Researcher: This site on ubiquitin-related modifier 1 homolog, from Heterotrichida, mixes exposed hydrophobic side chains with acidic ones. A binder has to cover the first kind without leaving the second short of polar partners.

The target sequence is: MIQVFVDFSGGLEDLFGRQKELQLNIEEMSLRQLVFHLKDKHLQMKPELFVTGDGLRPGIIVLVNDTDWELIGKDLYQVQGQDRISFISTLHGG

The starting design, an 87-residue helical minibinder, is: NEEEEEEAEEELDRIILNALLFHYRFLLDLIRIVQEKAAESGDGDDTEELKAIIELLQAMAKIIRKGILAAVEFIDEKEAEREARKQ

Folding the sequences together gives this model.
């Protein structure tokens, strides 16, 4: 088990019961697995605004320790203990 | 009229947000390019200079990202005000 911290902004916190931050104890997994873990275990409404059938909905910025996931392998990144993962929705831009 | 002015303001807000997103993506692409060049250099003399450039570009991307978050919050606040007026 590893401990990680997840935070939400840009309106995503509403989908998670107005929880801006979660502290999780999880097994070792990729960011892709973490996205679906969040969807299955913590998401409370409107799953189509967080995930599609392929993975995370486009228009959500993902940070790992303040680094954009695009720079570290995206959904293949292996989550590490004490990682802070941030999900920021930018879907207001049409 | 007032509705047309609000629609124009919302369009401008979205244009600003999209411009920030464009520049953010551009900076991420630049960071990847410099990272690839640093990997090709290996133990080369340029490695420390390339790392400094990467750190600079990442700092710039972080500033743009703060602007994105502020723009998103601003748009959310305006929408909440519109919803409150419908009550």

Modeller: Every structure and outcome here comes from computation, not from measurement.

Researcher: Binder V72, on helix 2, grazes target G10, S89, T90 and H92. Does the V72->I mutant bind more or less avidly than the start?

Modeller: Equally avidly, by prediction, so the start remains the running best. Isoleucine rests against target T90, but its extra carbon seems to add little.

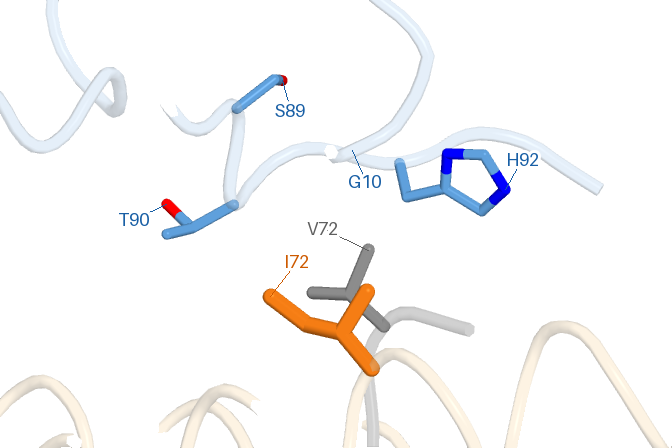
V72->I is shown with the old side chain gray, the new one orange, and target G10, S89, T90 and H92 blue. Each close-up shows one of several predicted models, with close polar atoms joined by dashes; the text follows the consensus of the predictions, so the two can differ.

Researcher: At the same position, does V72->D make the binder stick better?

Modeller: No, predicted binding is worse. Aspartate skims the same residues plus target L91, and binder N18 gains a hydrogen bond to the backbone of target G94. The carboxylate probably sheds water without finding a partner.

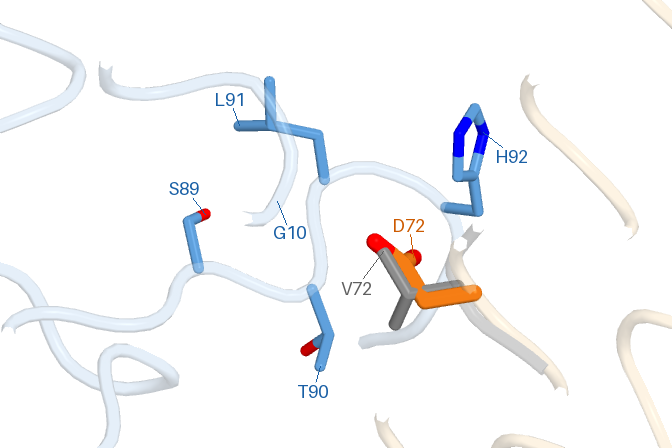
V72->D is shown with target G10, S89, T90, L91 and H92.

Researcher: Binder L21, on helix 1, lies against target T90. Claim: the L21->Y mutant and the running best bind about equally. True or false?

Modeller: True, as modelled. Tyrosine also reaches target G59 and I61, and binder L17 meets target T90, yet the wider contact brings no clear gain.

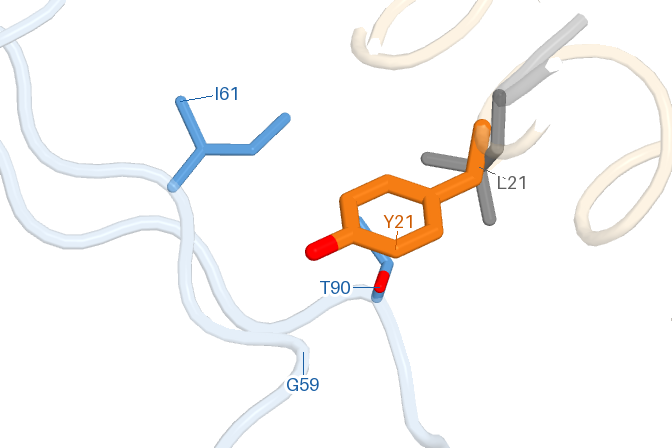
L21->Y is shown with target G59, I61 and T90.

Researcher: Binder I31, on helix 1, leans on target L71. Is the binder worse after I31->L?

Modeller: Yes, it is predicted to bind worse. Leucine still meets L71, so the contacts do not explain the loss. Isoleucine's branching may simply fit better.

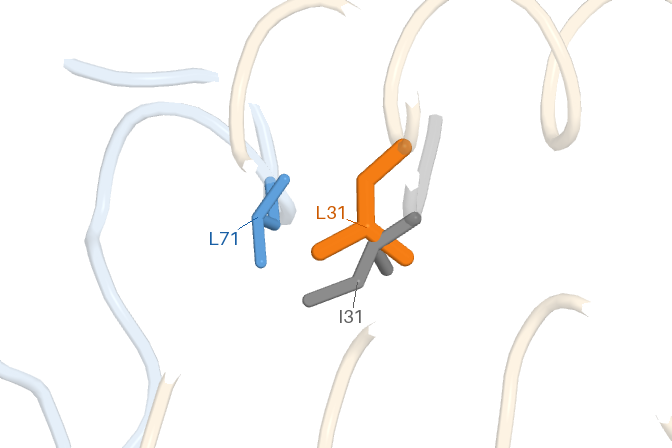
I31->L is shown with target L71.

Researcher: Binder R65, on helix 2, covers target L63, and forms a salt bridge with target D66 and a hydrogen bond to its backbone. Is R65->Y likely to harm binding?

Modeller: No, it is predicted to be neutral. Tyrosine lies against both residues and hydrogen-bonds to D66, which may make up for the salt bridge.

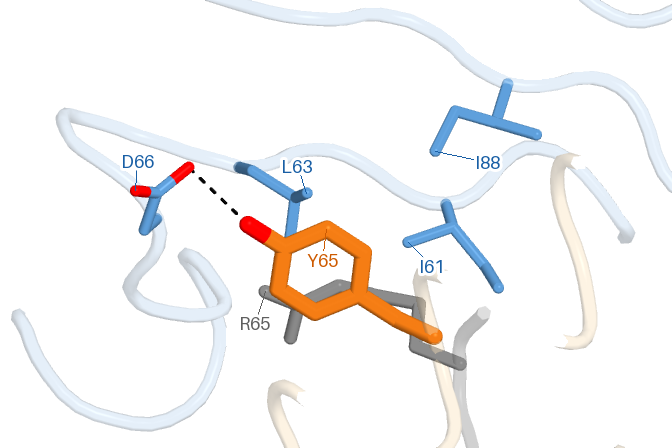
R65->Y is shown with target I61, L63, D66 and I88.

Researcher: Binder Y24, on helix 1, sits against target I61 and D68 and hydrogen-bonds to D68. Does Y24->F favour or disfavour binding?

Modeller: It strongly disfavours predicted binding, and the mutant cannot be placed reliably on the target. Phenylalanine lacks only the hydroxyl, which suggests that the bond to D68 anchors the interface.

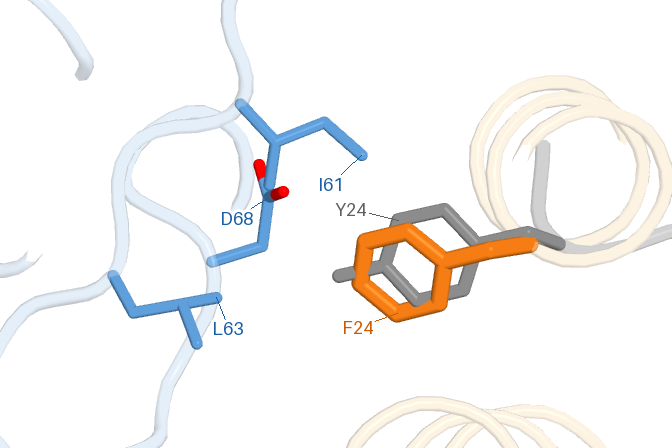
Y24->F is shown with target I61, L63 and D68.

Researcher: Binder I75, on helix 2, contacts target H92. Does the I75->L mutant bind more or less avidly than the running best?

Modeller: About equally, in the prediction. Leucine keeps that contact, so either hydrophobic shape seems to serve.

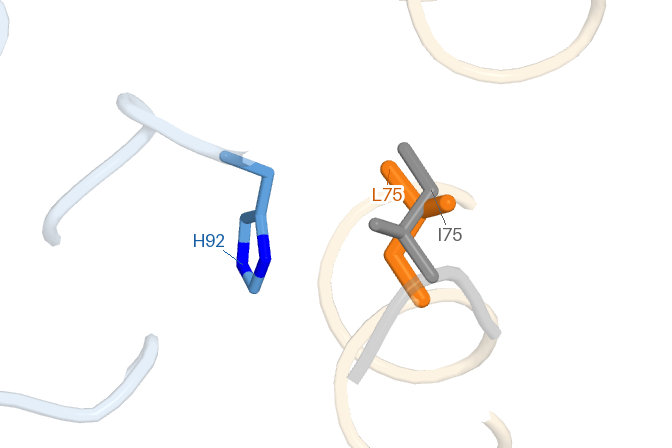
I75->L is shown with target H92.

Researcher: Binder L28, on helix 1, nestles against target D68, E70 and L71. Does L28->I improve binding?

Modeller: No, computed binding stays roughly where it was. Isoleucine keeps D68 and L71 but loses E70, a contact that apparently matters little here.

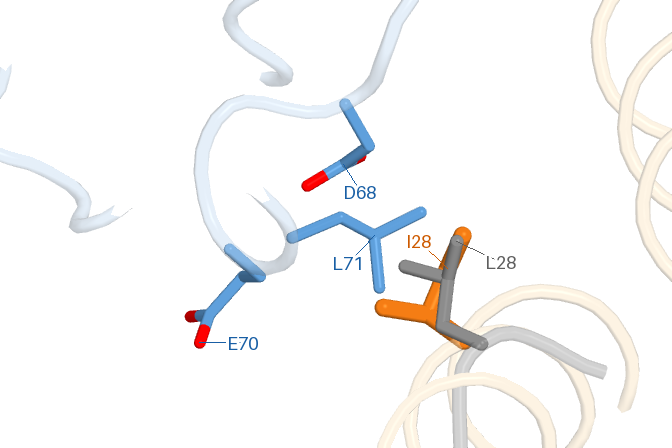
L28->I is shown with target D68, E70 and L71.

Researcher: Binder N18, on helix 1, has no lasting contact with the target. True or false: N18->D leaves binding about equal?

Modeller: True, by prediction. Aspartate finds no steady partner either, so its charge probably stays in water.

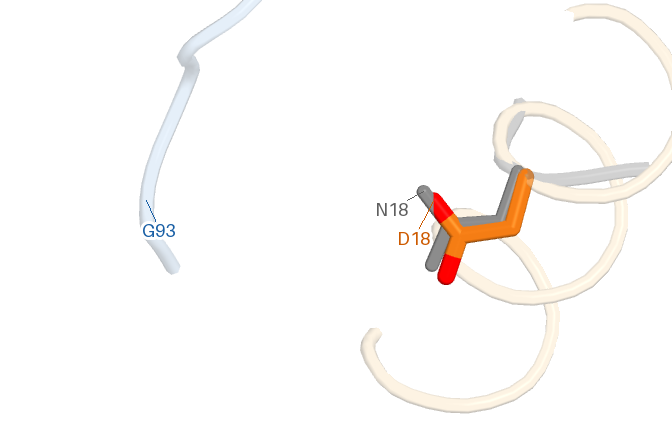
N18->D is shown with target G93.

Researcher: Is the binder worse with a much larger residue there, after N18->W?

Modeller: No, it is expected to bind about the same. Even tryptophan fails to settle on the target, suggesting that this position lies outside the working interface.

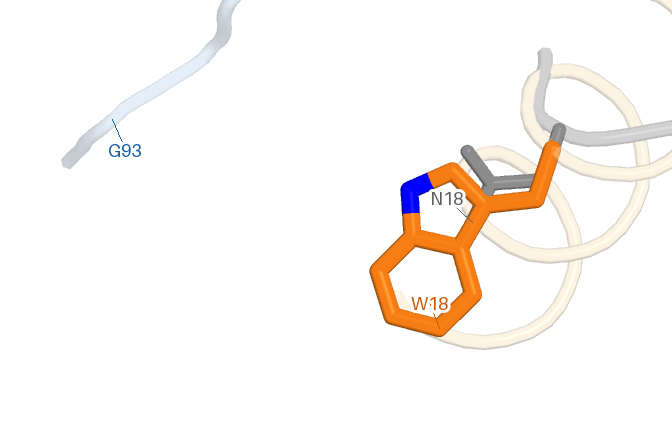
N18->W is shown with target G93.

Researcher: Binder R25, on helix 1, also lacks a steady target contact. Is R25->Y likely to be harmful?

Modeller: No, it is predicted to be beneficial, and this mutant becomes the running best. Tyrosine only brushes target I61, but binder R32 gains a hydrogen bond to the backbone of target E70, and binder V72 settles onto target T90. The benefit may be indirect, through better seating of both helices.

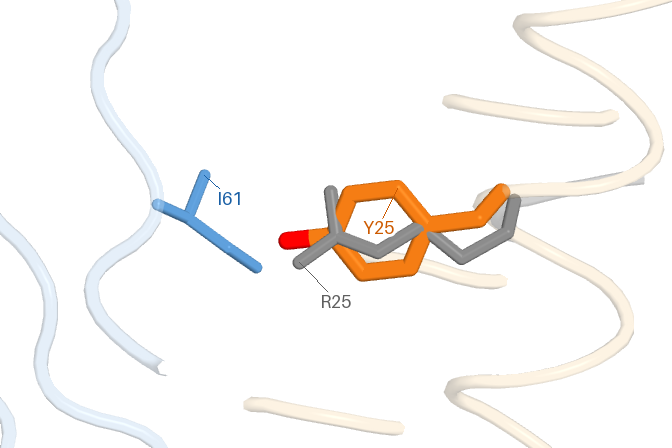
R25->Y is shown with target I61.

Researcher: With Y25 carried forward, binder R14 on helix 1 touches target G94. Does R14->A favour or disfavour binding?

Modeller: Neither, as modelled. Alanine gives up that contact, so this touch on the target's last residue probably contributes little.

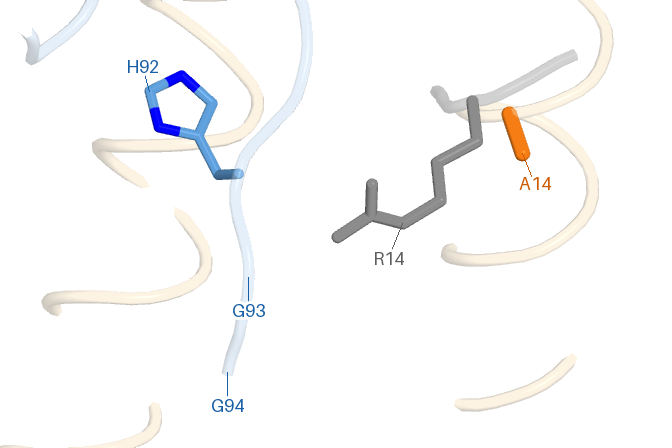
R14->A is shown with target H92, G93 and G94.

Researcher: Binder Y24 still lies against target D68 and hydrogen-bonds to it. Does the Y24->R mutant bind more or less avidly?

Modeller: Far less avidly, by prediction, with no trustworthy bound arrangement. Arginine could in principle pair with aspartate, but a flexible cation apparently cannot replace a hydroxyl held on a rigid ring.

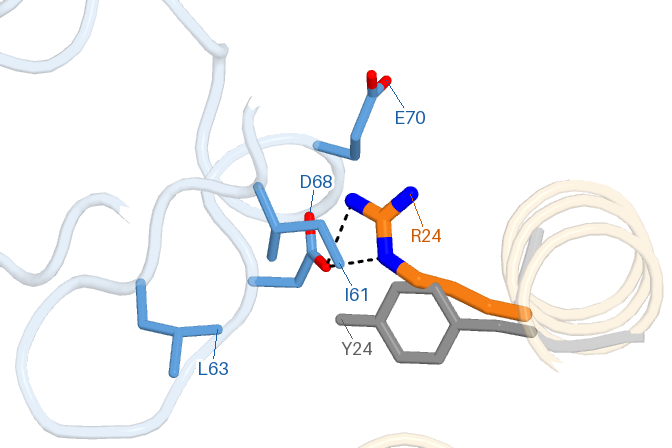
Y24->R is shown with target I61, L63, D68 and E70.

Researcher: Binder I68, on helix 2, lightly touches target I61 and T90. Does I68->Q make the binder stick better?

Modeller: No, modelled binding is worse. Glutamine presses on T90, binder L21 moves from there to target L91, and binder L17 meets target L91 and H92. Target D66 loses its salt bridge with binder K62 and its backbone hydrogen bond with binder R65. The longer, polar side chain may nudge the interface out of place.

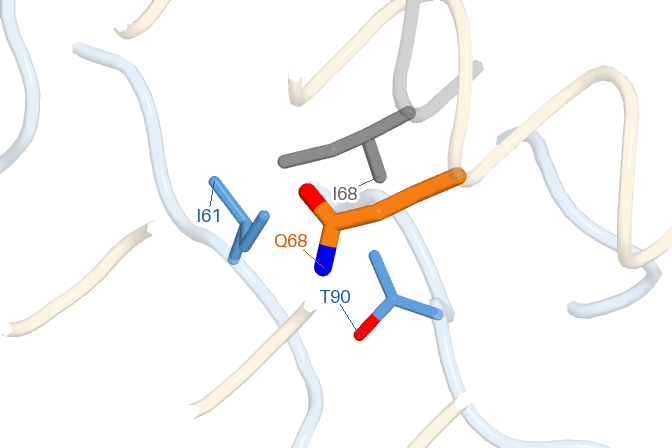
I68->Q is shown with target I61 and T90.

Researcher: Claim: I68->V, at the same position, binds about as well as the running best. True or false?

Modeller: True, as computed. Valine keeps the same light contacts, so staying nonpolar seems to matter more than exact size.

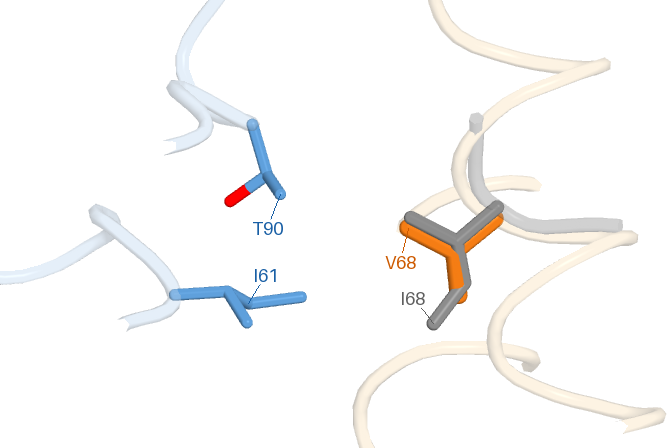
I68->V is shown with target I61 and T90.

Researcher: Binder D76, on helix 2, rests on target H92 and hydrogen-bonds to it. Is the binder worse after D76->L?

Modeller: No, it is predicted to bind better, and this mutant becomes the running best. Leucine lies against target L91, and binder V72 gains target G10. Binder R65 loses its salt bridge with target D66, and binder L69 leaves target I88. Burying two leucines together plausibly outweighs those losses and the old hydrogen bond.

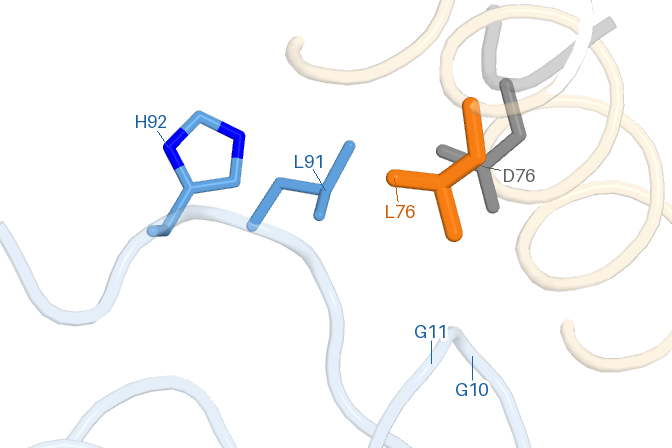
D76->L is shown with target G10, G11, L91 and H92.

Researcher: With Y25 and L76 in the binder, its Y24 contacts target I61 and D68, keeping the hydrogen bond to D68. Is Y24->E likely to be harmful?

Modeller: Yes, the predicted harm is large, and no dependable complex emerges. Glutamate removes the ring and its hydroxyl, and probably repels D68 as well.

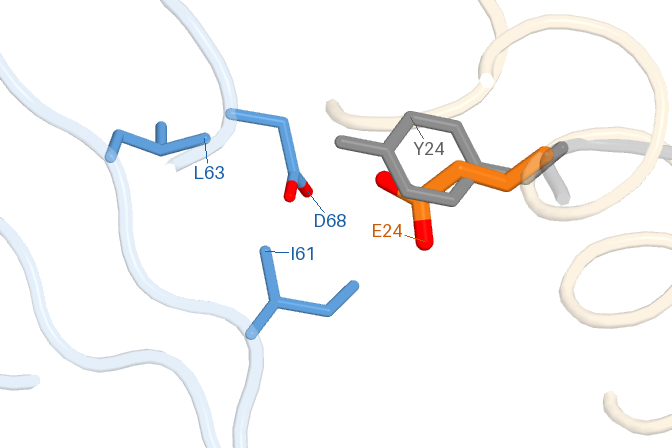
Y24->E is laid onto the earlier design's pose, with target I61, L63 and D68.

Researcher: Which design is best overall?

Modeller: The one carrying R25->Y + D76->L. It is predicted to bind far better than the start, with a confidently modelled interface.

Its sequence is: NEEEEEEAEEELDRIILNALLFHYYFLLDLIRIVQEKAAESGDGDDTEELKAIIELLQAMAKIIRKGILAAVEFILEKEAEREARKQ

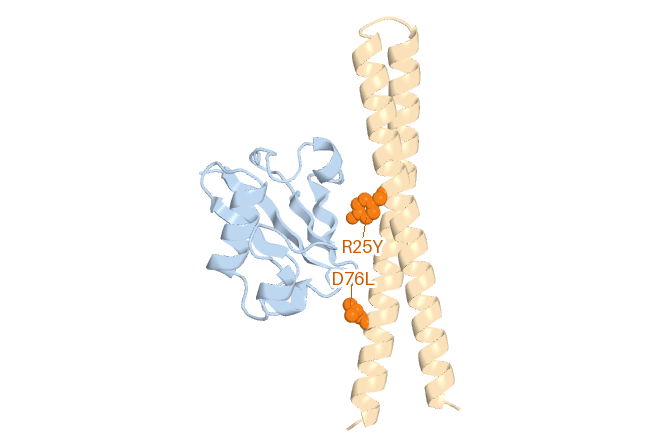
The whole final complex is shown with the target pale blue, the binder pale orange, and the side chains from R25->Y + D76->L as orange spheres.

Researcher: What does this target want from a binder?

Modeller: Above all, the predictions favour tyrosine at binder position 24, lying on target I61 and hydrogen-bonding to target D68. Along helix 1, binder L21 meets target T90, binder L28 and I31 cover target L71, and binder R32 pairs with target E70. Tyrosine is preferred to arginine at binder position 25.

On helix 2, they favour a nonpolar face, with binder V72, I75 and L76 gathered around target L91, binder I68 on target I61, and binder L69 on target S9. Binder position 65 accepts arginine or tyrosine, each able to cover target L63 and hydrogen-bond to target D66.

In the binder, they disfavour phenylalanine, arginine or glutamate at 24, leucine at 31, glutamine at 68 and aspartate at 72, while the changes at 14 and 18 make little predicted difference.